# Side-chain changes in a nanobody designed against a Comamonadaceae excisionase

The starting design was a 120-residue nanobody (VHH), modelled against a surface of helices, strands and loops on an excisionase from Comamonadaceae. All structures and binding outcomes described here were computed, and none was measured in an assay.

Target sequence: MIEEAFDAFARSVAAHVACEISPCPVYLAPDRFVTIKLHAAVSGYSEAAIRSKIKEGVWSEGREYVRAPDGHVFIDREGVQRWLVRGS

Starting design: QVQLVESGGGLVQAGGSLRLSCAASGFTLSDATVNWFRRAPGKEREFVAAIQEGGGRTFYTDSVQGRFTISRDHAKNTVSLQMNSLRPEDTAVYYCAAYIEEDDELYSYWGQGTRVTVSA

Here is the predicted structure of the unmutated complex.
Amino acid sequence: MIEEAFDAFARSVAAHVACEISPCPVYLAPDRFVTIKLHAAVSGYSEAAIRSKIKEGVWSEGREYVRAPDGHVFIDREGVQRWLVRGS
Amino acid sequence: QVQLVESGGGLVQAGGSLRLSCAASGFTLSDATVNWFRRAPGKEREFVAAIQEGGGRTFYTDSVQGRFTISRDHAKNTVSLQMNSLRPEDTAVYYCAAYIEEDDELYSYWGQGTRVTVSA
Repeated sequence: MIEEAFDAFARSVAAHVACEISPCPVYLAPDRFVTIKLHAAVSGYSEAAIRSKIKEGVWSEGREYVRAPDGHVFIDREGVQRWLVRGS
Repeated sequence: QVQLVESGGGLVQAGGSLRLSCAASGFTLSDATVNWFRRAPGKEREFVAAIQEGGGRTFYTDSVQGRFTISRDHAKNTVSLQMNSLRPEDTAVYYCAAYIEEDDELYSYWGQGTRVTVSA
């Protein structure tokens, strides 16, 4: 029990030292609404594949993407996630 | 500045034909992919047909394949949807939409729609 507590403490100290001598990982989450370029970067689909899903009607406005007031198309990541797992 | 106007809708008997037209102002349609969508009463808007920018490659939803033909008229700056062998299930408001790529971004512009009613 005392040795296990000391060992746990030692590992905690080592983790703090490792973080200070090398960059800590930074976890970023994309916004819900992202450009096609950003969605391609995080999803494994090419930009061309994403544009085709929109232009061919596989993805619909208000479901997988939205149109900004200036006409700019943004991907709704939650909508795409629903599409990926639902299949309907 | 960018404006799309659909025309050519109306009432037709099953088995008949209609030709819809989408006219653009404020940009050249030949530089854009143009889609037709439709919304039937009580249903969500669905894809019907598309014609891609430049090359005229076309796509159709399964239910209209072989009956509808999308085409482009560069001189008139229009896109048309020739609808043959119409069925009551084709009754809907039909919308044209143009997709324009700028700086690796996608923009879409929509018309107001034109009503098509197919009677039995």

Residues are numbered sequentially along each chain, not by an antibody scheme. The binder's CDR3 ran alongside a target strand, pairing backbones with G71 and V73, and also reached the helix bearing R51, I54 and K55. CDR1 and CDR2 met the same helix, while framework residues touched target E56, G57, R63 and R67. Each variant was compared with the parent sequence, meaning the best design up to that point.

## T33D

Binder T33, in CDR1, rested against target K55. Changing it to aspartate was predicted to be neutral, and the parent sequence was kept. D33 formed a salt bridge with K55, but binder E53 lost its own, so one ion pair probably just replaced another.

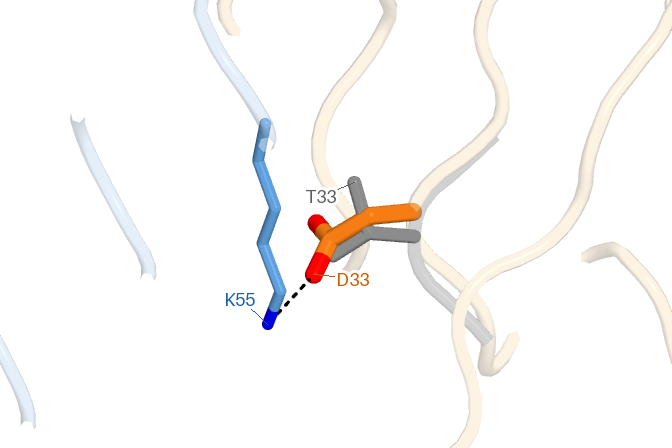
T33D is shown beside target K55, with the old side chain in gray, the new one in orange and the target in blue. Here and below, any dashes link polar atoms that lie close in one sampled model; the description keeps to bonds found in a majority of the models.

## E105F

In CDR3, binder E105 lay against target H72 and hydrogen-bonded to it. The phenylalanine variant underperformed in silico and was dropped. Its placement on the target was uncertain, though a phenyl ring could not have reproduced the carboxylate's hydrogen bond, which may account for the loss.

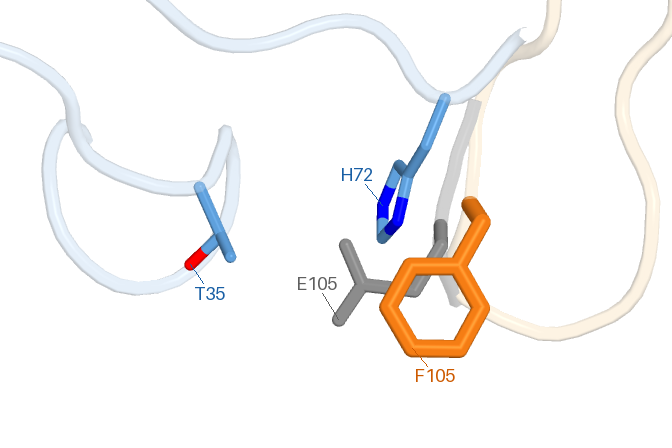
E105F is shown with target T35 and H72.

## S108W

Binder S108, late in CDR3, shared a backbone hydrogen bond with target G71. With tryptophan there, the design ranked lower than the parent sequence. No reliable binding geometry emerged. A bulky indole may be hard to accommodate where two backbones approach so closely.

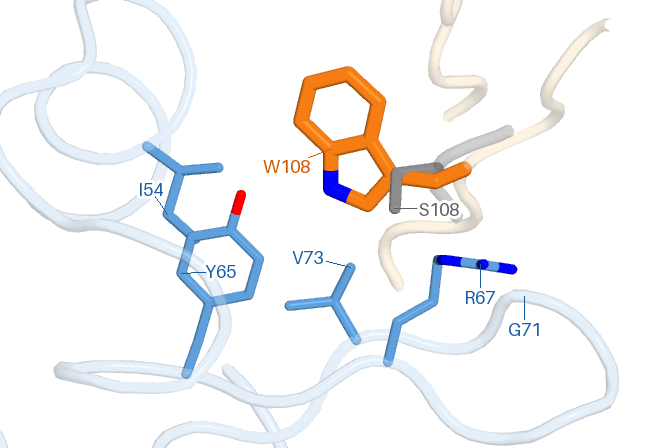
S108W is shown among target I54, Y65, R67, G71 and V73.

## E53D

Binder E53, in CDR2, formed a salt bridge with target K55. Shortening it to aspartate left the ranking about the same, and the change was not adopted. D53 still paired with K55, suggesting that either acid could reach the flexible lysine.

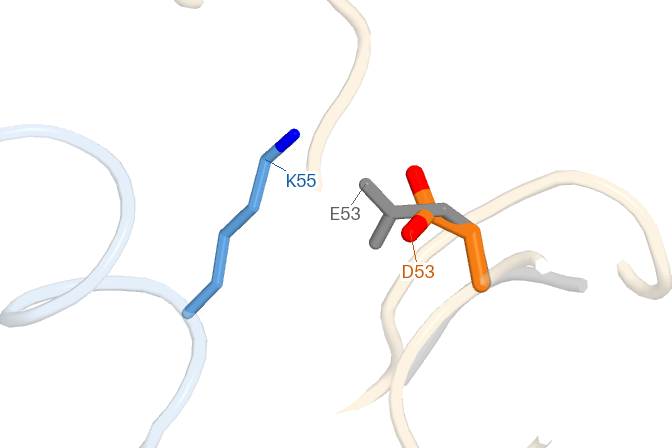
E53D is shown with target K55, the old binder laid onto the new pose.

## N35Y

The binder's CDR1 residue N35 hydrogen-bonded to the backbone of target K55. Tyrosine in its place was predicted to diminish binding, so asparagine stayed. The complex could not be modelled with confidence, but tyrosine was plausibly too long for a site so near the target's main chain.

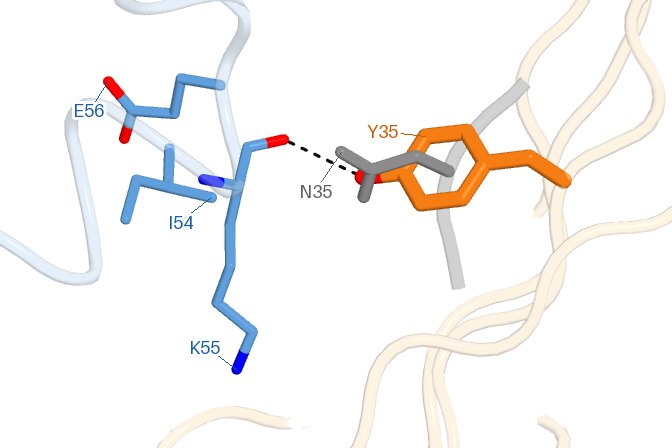
N35Y is shown with target I54, K55 and E56.

## D103G

Binder D103, in CDR3, had no consistent contact with the target. A change to glycine was predicted to be neutral and was not carried forward. The variant's pose was uncertain, although the outcome fitted a side chain that contributed little.

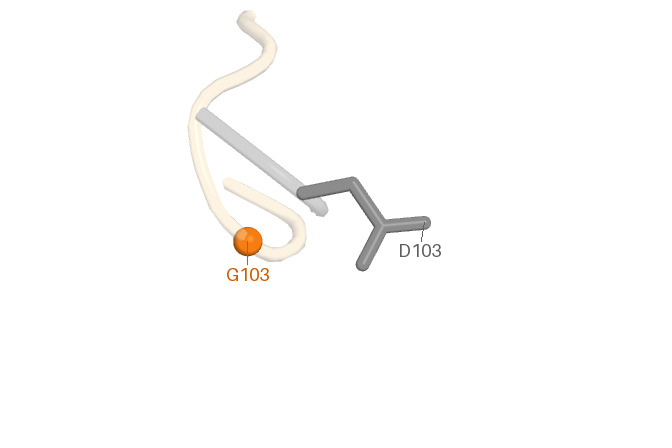
D103G is shown with no target residue close enough to draw.

## T33S

Binder T33, which packed against target K55, was changed to serine, keeping the hydroxyl and removing a methyl group. This variant far outperformed the starting design in silico and became the parent sequence.

S33 still touched K55. In addition, binder N35 gained a hydrogen bond to the backbone of target I54, and binder E101 gained packing against K55. The smaller side chain may have let neighbouring residues settle more snugly on the helix. Aspartate, also unbranched at the beta carbon but larger and charged, had brought no such benefit.

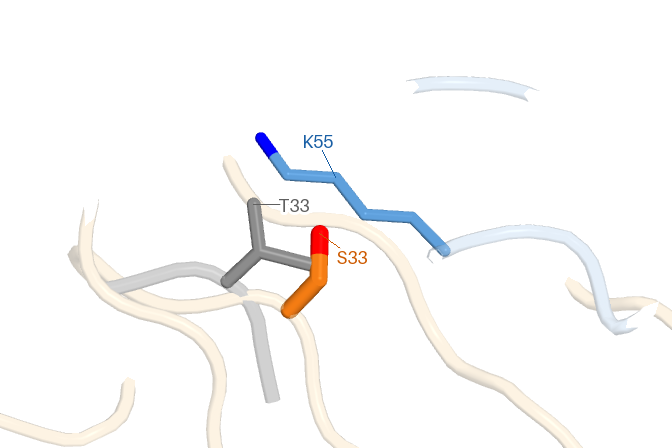
T33S is shown next to target K55.

## E105Y

In the new parent sequence, binder E105 hydrogen-bonded to target H72 and to the backbone of I36, and also packed against H72. The tyrosine variant was predicted to bind worse and was set aside. Y105 kept the packing but made neither hydrogen bond. Together with the phenylalanine result, this suggested that aromatic contact was a poor substitute for glutamate's polar interactions.

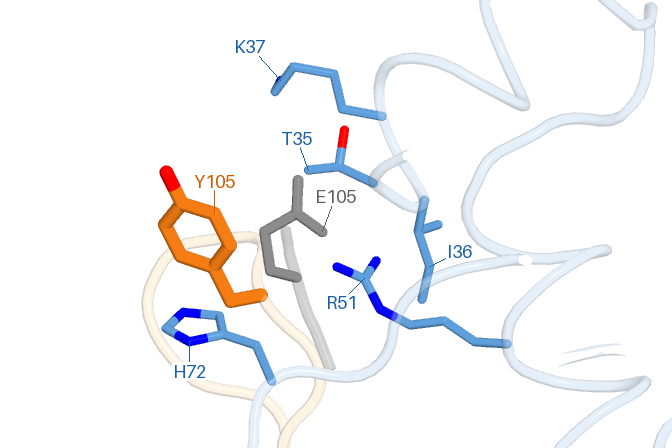
E105Y is shown among target T35, I36, K37, R51 and H72.

## I100E

Binder I100 lay in CDR3 without any persistent target contact. Replacing it with glutamate was predicted to boost binding greatly, and T33S+I100E became the parent sequence.

E100 had no steady partner on the target either. Further along the loop, however, the backbone of binder D103 gained a hydrogen bond to target K37, and binder D104 gained a salt bridge with target R51. Glutamate may have favored a better loop shape, or added useful negative charge near a basic patch. Direct contacts at position 100 did not explain the gain.

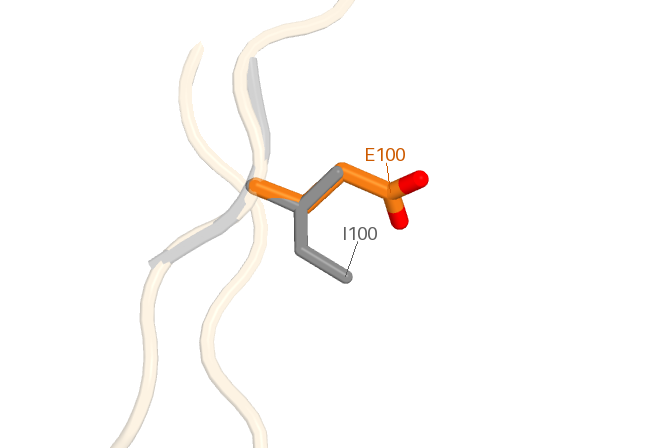
I100E is shown with no target residue near enough to include.

## D103Y

Binder D103 now hydrogen-bonded through its backbone to target K37. Tyrosine at this position was predicted to be deleterious, and aspartate was retained. Y103 made no lasting target contact, and binder D104 lost its salt bridge with R51, although binder Q52 gained a hydrogen bond to target E56. The large ring may have disturbed the loop, but no single lost contact could be identified as the cause.

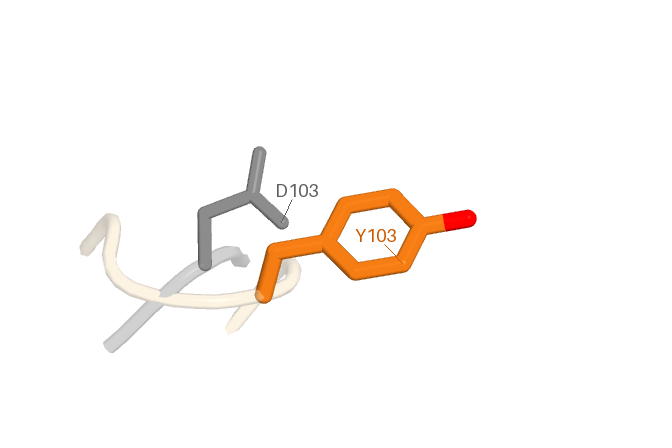
D103Y is shown without target residues, none being close enough to draw.

## Y107A

The ring of binder Y107, in CDR3, lay against target G71 and H72. The alanine variant ranked lower and was not kept. A107 only grazed those residues, and binder E105 lost its packing against H72. New hydrogen bonds, from binder E102 to H72 and from binder S108 to the G71 backbone, apparently did not make up for the ring's coverage of the strand.

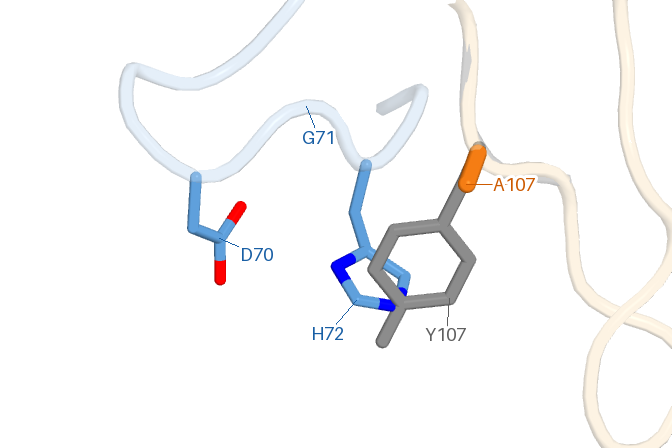
Y107A is shown with target D70, G71 and H72.

## D104G

Binder D104, in CDR3, engaged target R51 through both a salt bridge and a backbone hydrogen bond, and it also pressed against the like-charged target E47. Glycine here was predicted to be beneficial, making T33S+I100E+D104G the parent sequence.

G104 retained only the backbone hydrogen bond to R51. Relief of the repulsion from E47 probably outweighed the lost salt bridge, and glycine's conformational freedom may also have helped the loop turn. The value of an ion pair thus appeared to depend on the other charges around it.

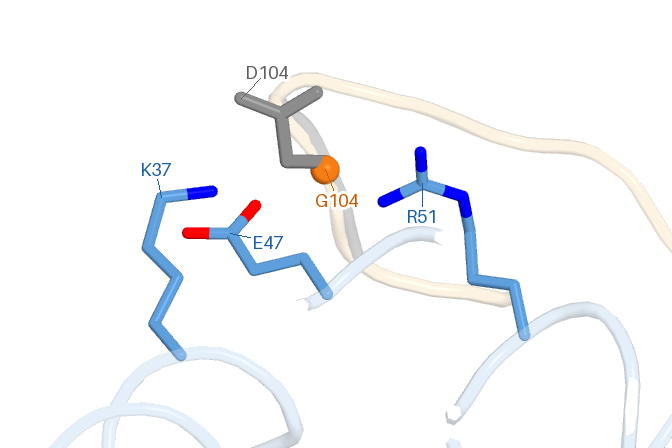
D104G is shown with target K37, E47 and R51.

## L106W

Binder L106, in CDR3, nestled among target I36, R51, I54, K55 and V73, and paired its backbone with that of V73. The tryptophan variant was predicted to bind far worse and was discarded. It yielded no dependable pose. Leucine probably already filled this largely hydrophobic pocket, leaving too little room for an indole.

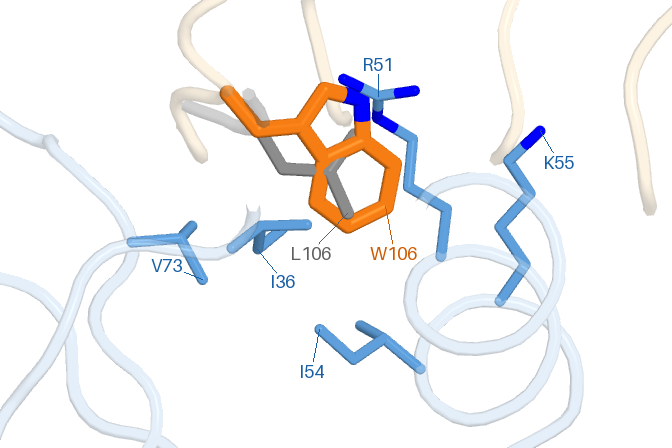
L106W is shown among target I36, R51, I54, K55 and V73.

## N35W

In this parent sequence, binder N35 hydrogen-bonded to the backbone of target I54. With tryptophan in its place, the design underperformed in silico by a wide margin, so N35 remained. The variant could not be placed reliably on the target. As with tyrosine, the likely problem was a large ring where a short polar group had met the target's backbone.

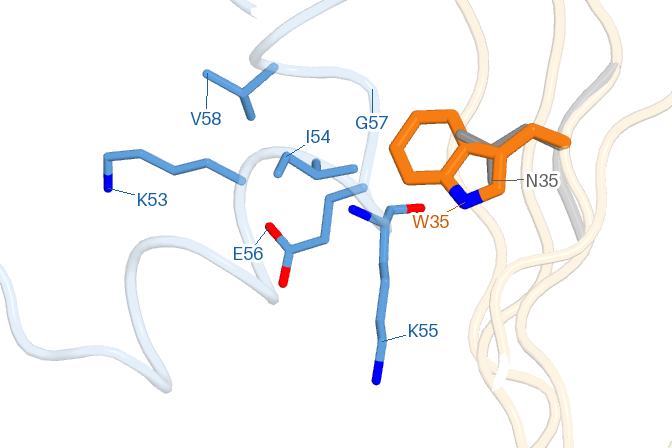
N35W is shown with target K53 through V58, the variant laid onto the earlier design's pose.

## E105Y in the later parent sequence

Binder E105 by now packed against target T35, I36, K37 and H72, with hydrogen bonds to H72 and to the backbones of I36 and K37. In this background the tyrosine variant ranked far lower, and glutamate was kept.

Only the packing against H72 survived. Binder D103 also lost its bond to K37, and binder L106 lost contact with target K55, which binder Y99 now touched. The penalty may have been larger than before because glutamate had come to support a wider network.

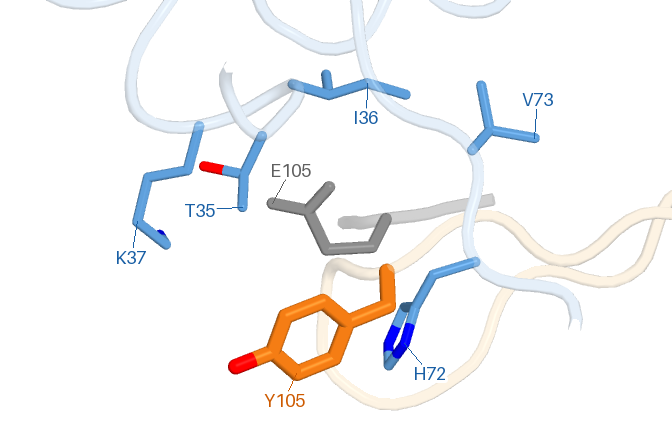
E105Y is shown among target T35, I36, K37, H72 and V73.

## D103Q

Binder D103, whose backbone bonded to target K37, was changed to glutamine. The variant ranked about level with the parent sequence, which stayed in place. Q103 merely brushed K37, implying that neither the hydrogen bond nor the negative charge here was essential.

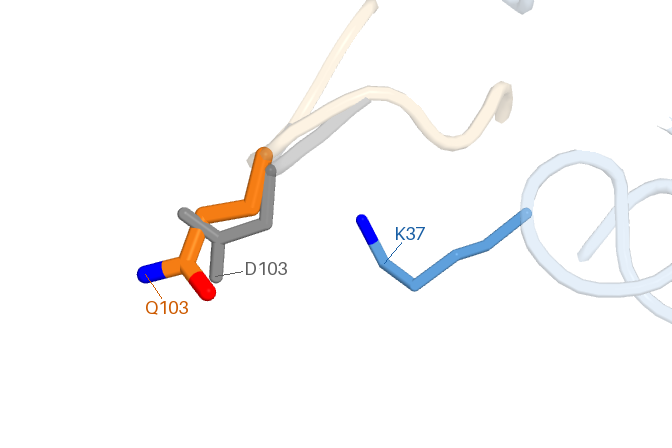
D103Q is shown beside target K37.

## D103E

The same aspartate, with its backbone bond to target K37, was lengthened to glutamate. The change was predicted to be neutral and was not adopted. E103 preserved the bond, and binder Y99 gained packing against target Y65. A contact made through the main chain was presumably insensitive to one extra methylene.

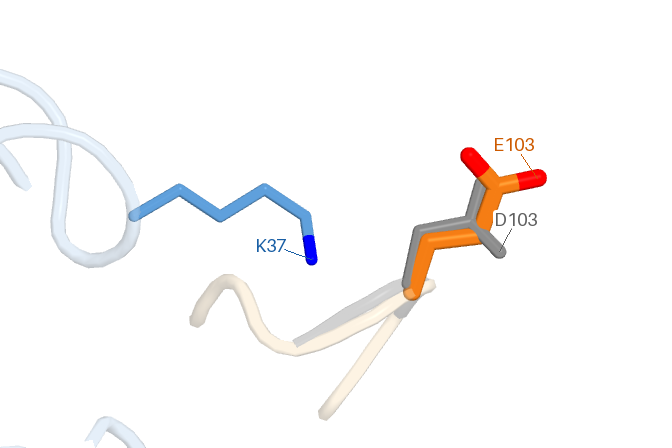
D103E is shown beside target K37.

## Y99F

Binder Y99, in CDR3, leaned on target I54 and hydrogen-bonded to target Y65. The phenylalanine variant was predicted to bind about as well as the parent sequence, so tyrosine was retained. F99 packed against both I54 and Y65, while binder F37 and A50 gained contacts with target E61 and E56, respectively. Either the hydroxyl contributed little or the added packing offset its loss.

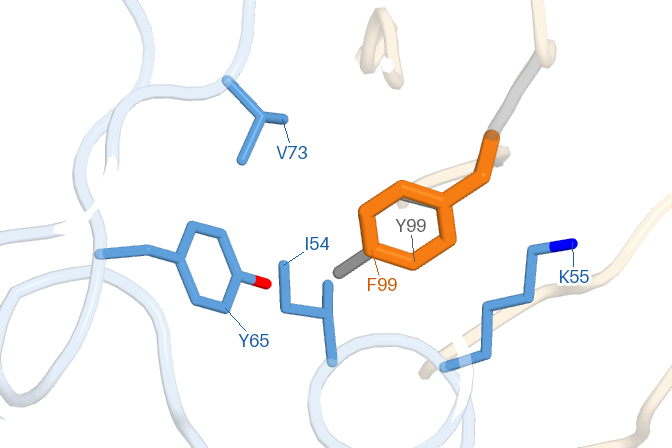
Y99F is shown with target I54, K55, Y65 and V73.

## The resulting design

The best design overall was T33S+I100E+D104G. It ranked far higher than the starting design, and its interface was predicted with confidence.

Final sequence: QVQLVESGGGLVQAGGSLRLSCAASGFTLSDASVNWFRRAPGKEREFVAAIQEGGGRTFYTDSVQGRFTISRDHAKNTVSLQMNSLRPEDTAVYYCAAYEEEDGELYSYWGQGTRVTVSA

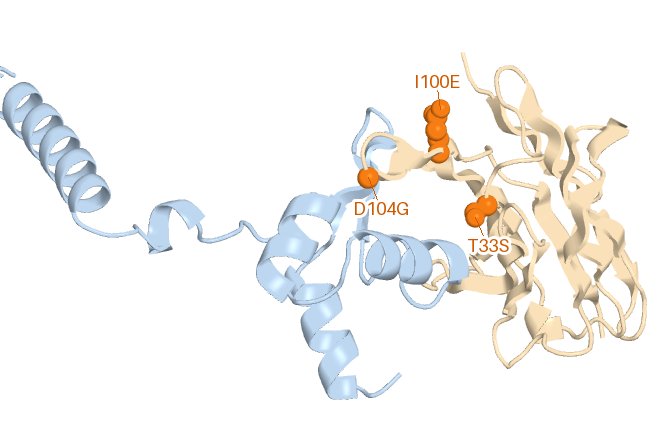
The whole final complex is shown with the target in pale blue, the binder in pale orange and the side chains that differ from the start as orange spheres.

## What the target favored in a binder

The predictions favored an interface carried by binder positions 105 to 108 in CDR3. Glutamate suited position 105, where it hydrogen-bonded to target H72 and the I36 and K37 backbones. Leucine at 106 fitted the pocket around target I36, I54 and V73, tyrosine at 107 covered G71 and H72, and a small serine at 108 accompanied the backbone pairing with G71.

At the target helix, the preferred binder residues were small and polar, with serine at 33 and asparagine at 35. Either acid served at 53, and either tyrosine or phenylalanine at 99. Binder E101 paired with target R51 and K55, and binder F37, R45, F47, F59 and W110 extended the interface, but these positions were not varied. Within CDR3, the predictions favored glutamate over isoleucine at 100 despite its lack of steady contact, and glycine at 104. Position 103 tolerated glycine, glutamine and glutamate.

The predictions argued against aromatic replacements at binder positions 35, 103, 105, 106 and 108, against removing the ring at 107, and against an acidic side chain at 104 beside target E47.